# Substitutions in a helical minibinder against a regulatory protein

Target, a regulatory protein: MQSIPVDTARLGTMTCIVAPEVRLANRETGEVRTTREGVPVYTVGVAVRQEGRRASIIEVSVNGEPAGITEGTRVTLTGLVAFSWAMGDRHGLSFRAESITPAPTAPAATPAGRKGAEA

Starting binder, 79 residues: DFMLIRRADRAMEQLALELASQQKQGVEITLADINKGIDRILKAFLRKTDDPKVRKQIKKRADEYQDFIIDFLEAAKNQ

Backbone model:
């Protein structure tokens, strides 16, 4: 198992593409996933676009319902960690953040870049 | 105490395998069952250190252990 801190400054832009949903612990029973302290776990679908690369989609878990996040909201991920495990021929990769908050929006399209701006 | 964290990880892997075996035999595994197993292992490993940084790291890893065990058991259902 590995728990790897992610440098979000190097991820480029991050945008909510799936609004917060409570995560289930059991899909058959509908049991809600909670922390050991009883806090519901939510997931947010996040599109990550690094400059010059294809967008990728990650599901980010956070404890408690994040406020102000809807589809299309540009987001900031604080304390992002990638957690990986492998057992035999099975494996998983999951993402957790300490918080997910709305990011300031720019008045102009970001991929167009700024003339003379530093990258 | 990097080795202590690795030993806790291996104990959680063993818990996941035990729960998967029970699930294969038809036992429904609840979140309470998973948490009980995690809590027993965390308590055992927290007794092995007085370093508050190591203790905080072990406690923080509890959410990742839940994620791991839930996802592992779900993958096991799809066989």
């Amino acid at each position: 198992m590995q728990s790897i801190p992610v440098d979000t400054a190097r991820l480029g832009t991050m945008t909510c593409i799936v609004a917060p949903e409570v995560r289930l612990a059991n899909r058959e029973t509908g049991e809600v996933r909670t922390t050991r302290e009883g806090v519901p776990v939510y997931t947010v679908g996040v599109a990550v676009r690094q400059e010059g690369r294809r967008a990728s989609i990650i599901e980010v878990s956070v404890n408690g319902e994040p406020a102000g996040i809807t589809e299309g909201t540009r987001v900031t991920l604080t304390g992002l960690v990638a957690f990986s495990w492998a057992m035999g021929d099975r494996h998983g990769l999951s993402f957790r953040a300490e918080s997910i908050t709305p990011a300031p929006t720019a008045p102009a399209a970001t991929p167009a870049g700024r003339k003379g701006a530093e990258a | 105490d990097f080795m202590l964290i690795r030993r806790a990880d291996r104990a959680m892997e063993q818990l996941a395998l035990e729960l998967a075996s029970q699930q294969k035999q038809g036992v429904e595994i609840t979140l309470a069952d998973i948490n009980k197993g995690i809590d027993r292992i965390l308590k055992a490993f927290l007794r092995k250190t007085d370093d508050p940084k190591v203790r905080k790291q072990i406690k923080k890893r509890a959410d990742e252990y839940q994620d791991f065990i839930i996802d592992f058991l779900e993958a096991a259902k799809n066989q």

The site had two parts. A target loop spanning Arg23 to Glu37 offered several arginines and accessible backbone groups. Nearby target strands carried Phe83, Trp85 and Met87, which formed a hydrophobic patch with Met1, bordered by Arg90 and Arg96. In the starting binder, helix 1 lay against the patch, helix 2 met the loop, and helix 3 reached both.

All structures and binding effects described here were predicted by computation, not measured. Each mutant was compared with the baseline, the best design up to that point. Residues belong to the binder unless assigned to the target.

## 1. Arg61Lys/Ile70Tyr

Arg61Lys/Ile70Tyr was predicted to weaken binding. On helix 3, position 61 only grazed the target with either side chain. Tyr70 kept the isoleucine's contacts with target Ala25 and Arg33 and added a hydrogen bond to the Ala25 backbone, but Leu31 lost its backbone hydrogen bond to target Glu31. The larger ring may have displaced the loop.

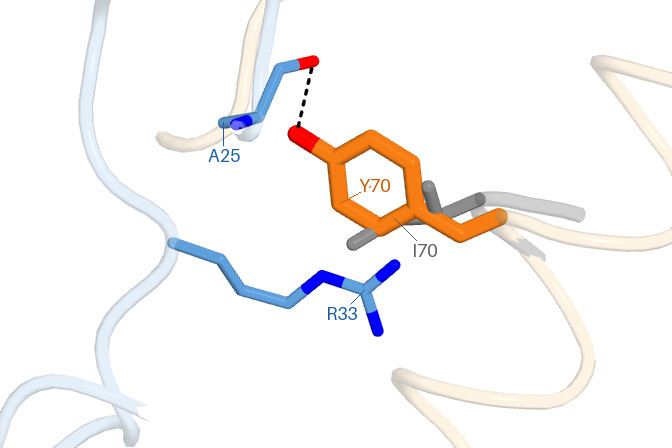
Ile70Tyr beside target Ala25 and Arg33, with the old side chain in gray, the new one in orange and target residues in blue. These views use one predicted model apiece and draw its polar contacts as dashes; the description keeps to bonds found in a majority of the models.

## 2. Leu17Val/Gln66Ile

Carrying Leu17Val/Gln66Ile, the binder was expected to bind far less readily. Val17 on helix 1 still touched target Met87. On helix 3, Ile66 rested against target Arg33 but could not replace the glutamine's hydrogen bond to the target Thr34 backbone. That loss was a plausible cause, although neither substitution was tested alone.

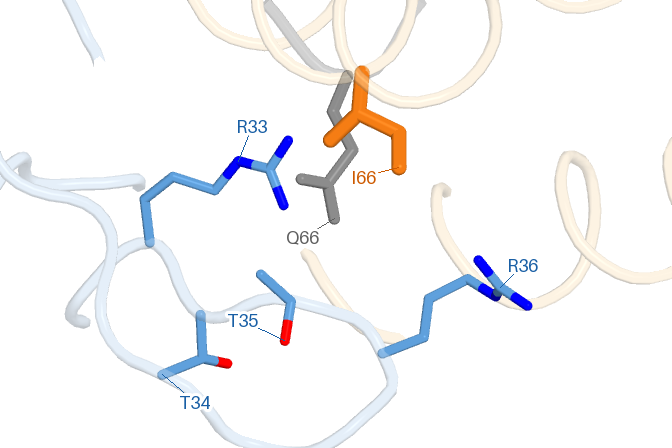
Gln66Ile with target Arg33, Thr34, Thr35 and Arg36.

## 3. Gln66Glu/Asp67Tyr

Relative to the baseline, the Gln66Glu/Asp67Tyr mutant was predicted to bind far worse. Glu66, whose charged side chain has no hydrogen to donate, lost the bond to the target Thr34 backbone. Tyr67 lay against target Arg23, Arg33 and Arg96, where aspartate had formed salt bridges. Either loss could have contributed.

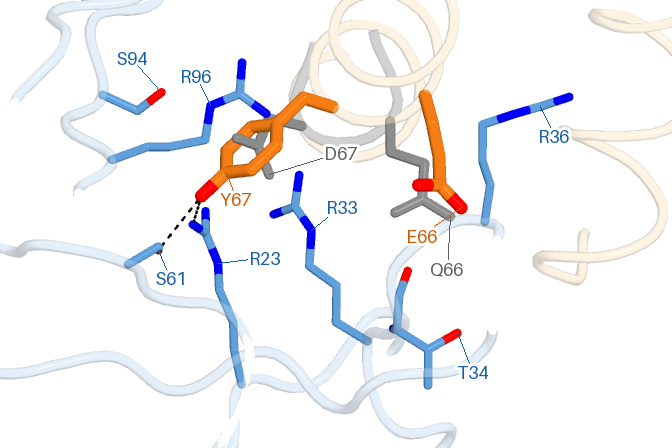
Gln66Glu/Asp67Tyr among target residues including Arg23, Arg33, Thr34, Arg36 and Arg96.

## 4. Asp67Thr

With Asp67Thr, the modelled interaction was essentially undisturbed. Threonine gave up the same salt bridges, instead hydrogen bonding to target Arg33 and touching target Phe83. The charge therefore seemed dispensable, suggesting that the preceding mutant had suffered from the change at position 66 or from the bulk of Tyr67. Asp67 was retained.

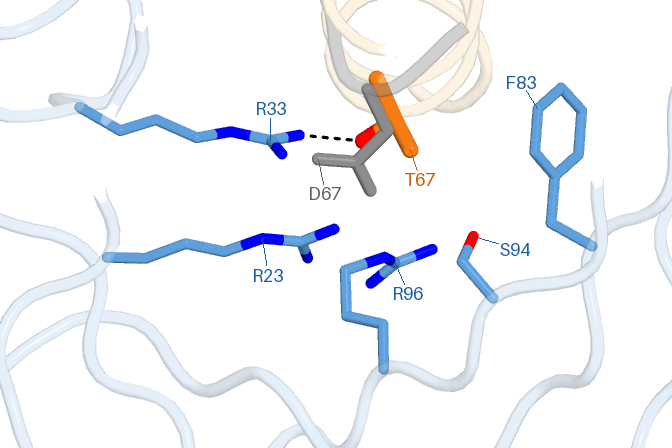
Asp67Thr with target Arg23, Arg33, Phe83, Ser94 and Arg96.

## 5. Asp9Lys/Glu13Phe

Asp9Lys/Glu13Phe weakened predicted binding. Both helix 1 positions still touched target Met1, and position 13 still reached target Met87. Elsewhere, Lys60 lost its salt bridge to target Glu98, and Asp63 came close to the like-charged target Glu37. Making the binder more positive may have been unfavorable against an arginine-rich site.

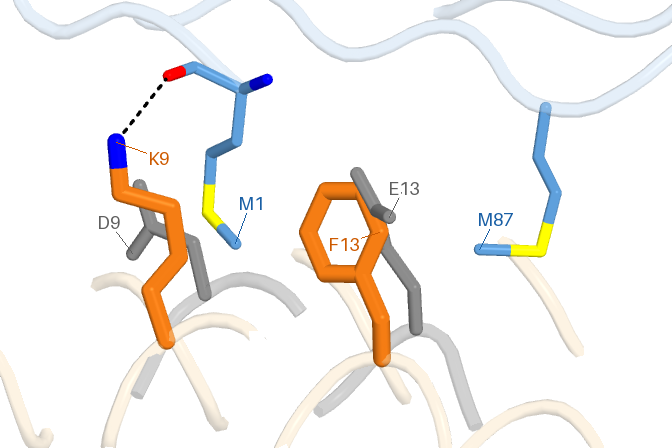
Asp9Lys/Glu13Phe beside target Met1 and Met87.

## 6. Asn35Glu

Bearing Asn35Glu, the binder was computed to engage the target far less readily. Asn35 on helix 2 had rested against target Arg36, whereas glutamate hardly met it and formed no salt bridge despite the complementary charge. Asp63 also lost its salt bridge to target Arg96. Fit appeared to matter more than charge here.

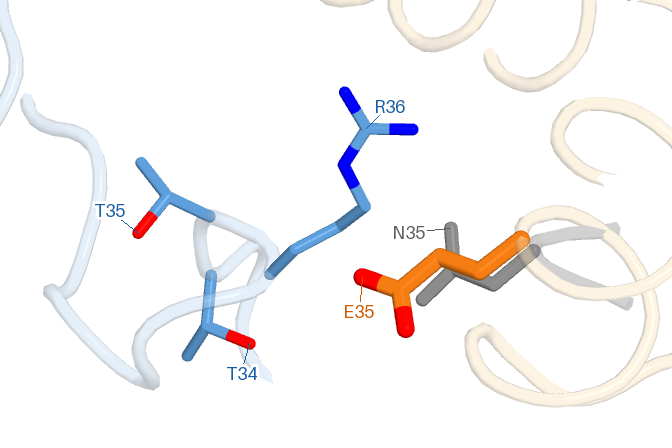
Asn35Glu with target Thr34, Thr35 and Arg36.

## 7. Lys77His

The Lys77His mutant was predicted to bind about as well as the baseline. Near the end of helix 3, lysine had only brushed target Asn26 and Glu28, while histidine hydrogen bonded to the latter. Salt bridges from Lys60 to target Glu98 and from Asp67 to target Arg23 disappeared, possibly offsetting the gain. The substitution was not kept.

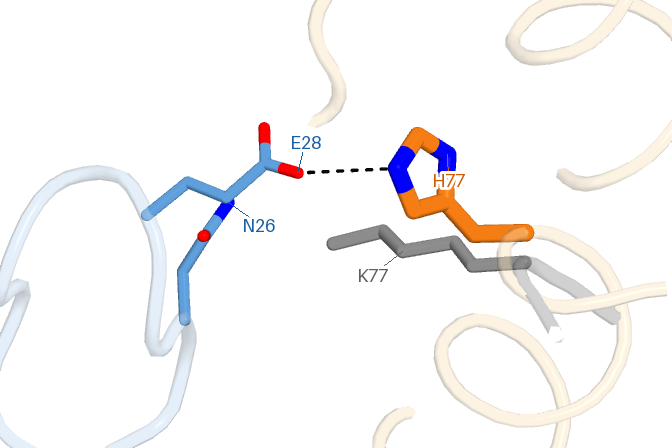
Lys77His near target Asn26 and Glu28.

## 8. Glu13Val

Owing to Glu13Val, the computed interaction was undermined. Valine kept contact with target Met87 but no longer reached Met1, and Asp67 lost its salt bridge to target Arg23. Both mutants with a hydrophobic residue at position 13 had now fared worse, consistent with a preference for the flexible, acidic glutamate.

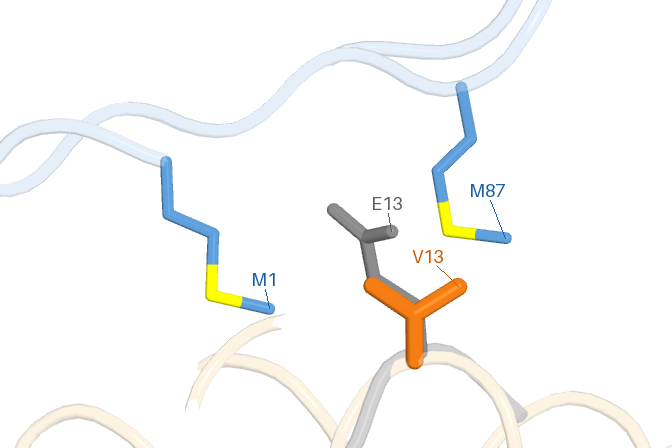
Glu13Val beside target Met1 and Met87.

## 9. Ala75Gln

Ala75Gln improved predicted binding. Alanine, late in helix 3, had scarcely reached target Arg90. Glutamine lay against target Trp85 and Arg90 and hydrogen bonded to the backbone of target His91. Its length probably filled unused space while bringing an amide to the strand. This mutant replaced the starting design as the baseline.

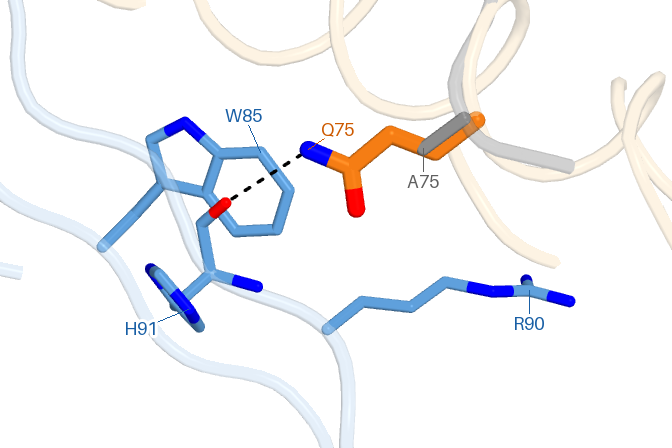
Ala75Gln with target Trp85, Arg90 and His91.

## 10. Phe72Tyr

With Phe72Tyr added, the binder was expected to bind much as before. The helix 3 ring remained against target Trp85, Met87 and Arg90, and gained a hydrogen bond to that arginine. The bond may only have repaid the cost of removing water from the hydroxyl. Phe72 was retained.

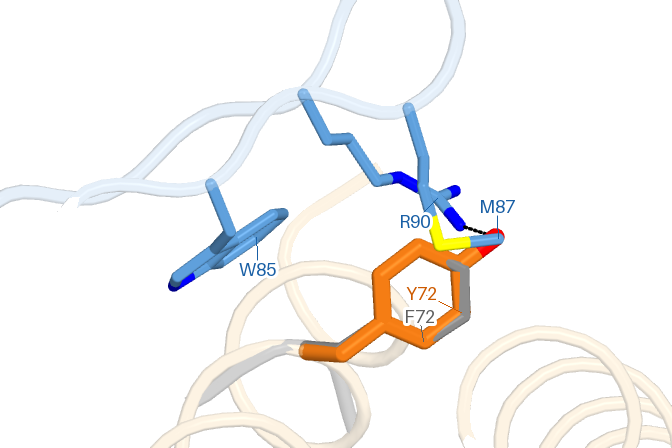
Phe72Tyr against target Trp85, Met87 and Arg90.

## 11. Arg61Lys

Compared with the baseline, the Arg61Lys mutant was modelled to bind about equally well. Arginine had skimmed target Met1, Gln2, Ser3 and Phe83, and lysine made no persistent contact. Although obtained on a newer baseline, this result pointed to Ile70Tyr as the likely liability in the first mutant. Arg61 stayed.

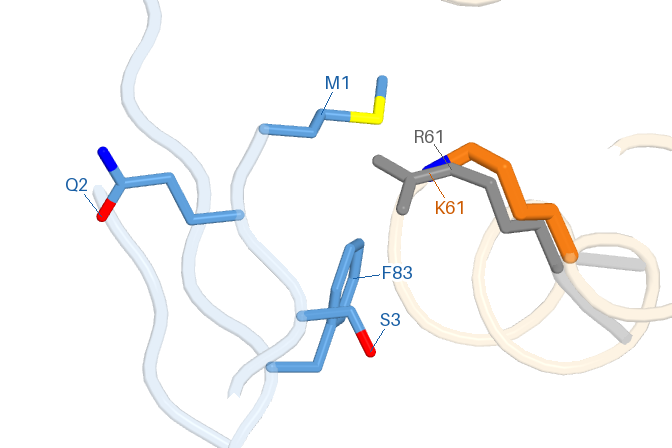
Arg61Lys near target Met1, Gln2, Ser3 and Phe83.

## 12. Leu31Phe/Asn35Arg

With Leu31Phe/Asn35Arg, the predicted interaction was severely undermined. On helix 2, Phe31 preserved the leucine's contacts with target Ala25, Arg33 and Thr34, but touched target Glu31 without the former backbone hydrogen bond. Arg35 left target Arg36 and hydrogen bonded to target Thr34 and the Thr35 backbone. Ring bulk or repulsion between the arginines could have been responsible; the two were not separated.

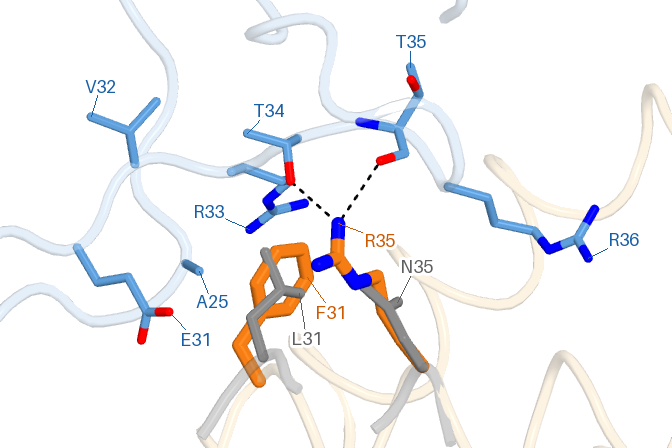
Leu31Phe/Asn35Arg with target Ala25 and the stretch from Glu31 to Arg36.

## 13. Gln66Tyr/Lys77Arg

Gln66Tyr/Lys77Arg was predicted to improve binding. Tyr66 preserved the hydrogen bond to the target Thr34 backbone and added packing along Thr34, Thr35 and Arg36. In this baseline, Lys77 had a hydrogen bond to target Asn26 and a salt bridge to target Glu28. Arg77 gave up the bridge, kept the bond, packed against that asparagine and hydrogen bonded to the target Ala25 backbone.

Asn35 also switched from packing against target Arg36 to hydrogen bonding with it. Both substitutions plausibly tightened the hold on the loop, and neither could be credited alone. They joined Ala75Gln in the baseline.

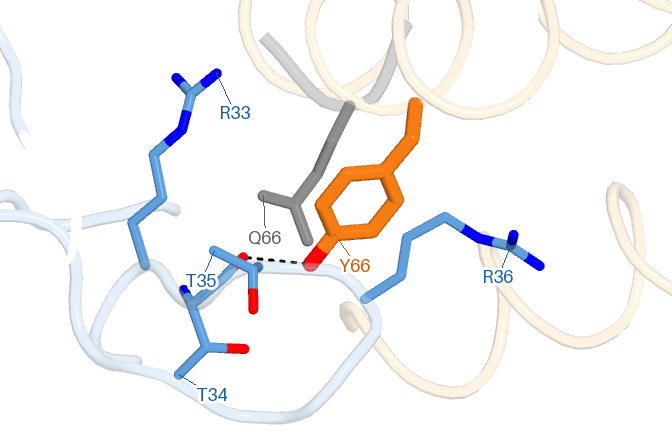
Gln66Tyr with target Arg33, Thr34, Thr35 and Arg36.

## 14. Leu31Asn

Carrying Leu31Asn, the binder was expected to bind far less readily. Asparagine kept the backbone hydrogen bond to target Glu31 and added bonds to that residue and the target Val32 backbone. However, it lost the leucine's packing against target Ala25 and Arg33, and Gln75 lost its packing against target Arg90. The added polar contacts apparently could not replace a fitted hydrophobic side chain.

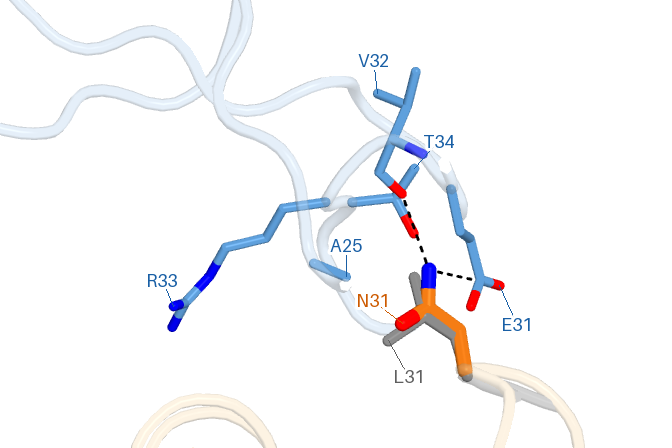
Leu31Asn with target Ala25, Glu31, Val32, Arg33 and Thr34.

## 15. Ile38Gln/Tyr66Ser

Next to the baseline, the Ile38Gln/Tyr66Ser mutant was computed to bind worse. Position 38 on helix 2 only grazed target Arg36 in either form. Ser66 lost both the bond to the target Thr34 backbone and the tyrosine's packing, and Leu31 shifted from target Ala25, Glu31 and Arg33 toward Thr34. Serine was probably too short to deliver its hydroxyl, though an effect of Gln38 was not excluded.

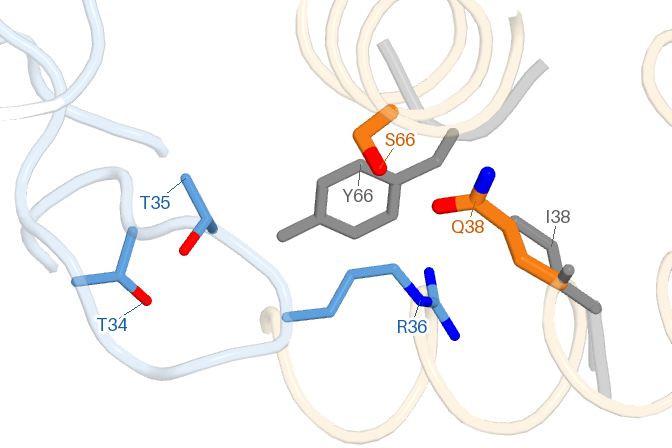
Ile38Gln/Tyr66Ser near target Thr34, Thr35 and Arg36.

## 16. Asn78Tyr

Asn78Tyr left the predicted interaction about as strong as before. At the end of helix 3, asparagine had made no lasting target contact. Tyrosine reached target Arg27, while Gln75 lost its packing against target Arg90, perhaps an even exchange. The substitution was not carried forward.

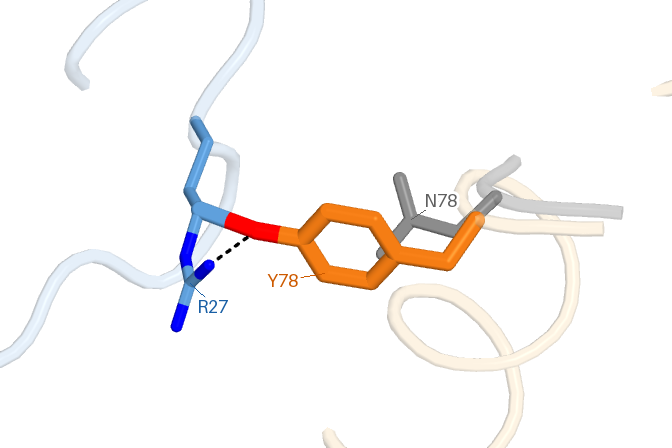
Asn78Tyr beside target Arg27.

## The final design and the target's preferences

The best design was mutant 13, which carried Gln66Tyr/Ala75Gln/Lys77Arg. It was predicted to bind far better than the starting binder, and its interface was modelled with confidence.

Final binder: DFMLIRRADRAMEQLALELASQQKQGVEITLADINKGIDRILKAFLRKTDDPKVRKQIKKRADEYYDFIIDFLEQARNQ

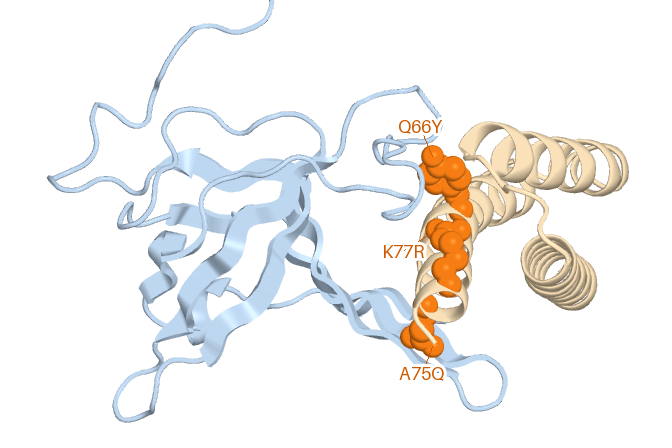
The final complex, with the target in pale blue, the binder in pale orange and side chains that differ from the start as orange spheres.

On the target's hydrophobic patch, the predictions favored a design with aromatic residues at positions 68 and 72. Phe68, which was never varied, covered target Met1, Phe83, Trp85 and Met87, and position 72 accepted phenylalanine or tyrosine. At the margins, the predictions preferred glutamate to a hydrophobic residue at 13, and glutamine to alanine at 75, where it reached the target His91 backbone.

Along the target loop, they favored aliphatic Leu31 and Ile70 against target Ala25 and Arg33, and a small, neutral Asn35 beside target Arg36. Position 66 appeared to need a donor long enough to reach the target Thr34 backbone, and did best as tyrosine accompanied by Arg77. Asp39, Asp63, Asp67, Asp71 and Glu74 paired with the target's arginines, although threonine was tolerated at 67.

The predictions argued against a polar residue at 31, charge at 35 and loss of the backbone bond from 66. On the weaker evidence of double mutants, they also disfavored aromatic rings at 31, 67 and 70. Overall, they favored side chains that combined packing with a hydrogen bond to the target backbone while leaving the existing hydrophobic anchors in place.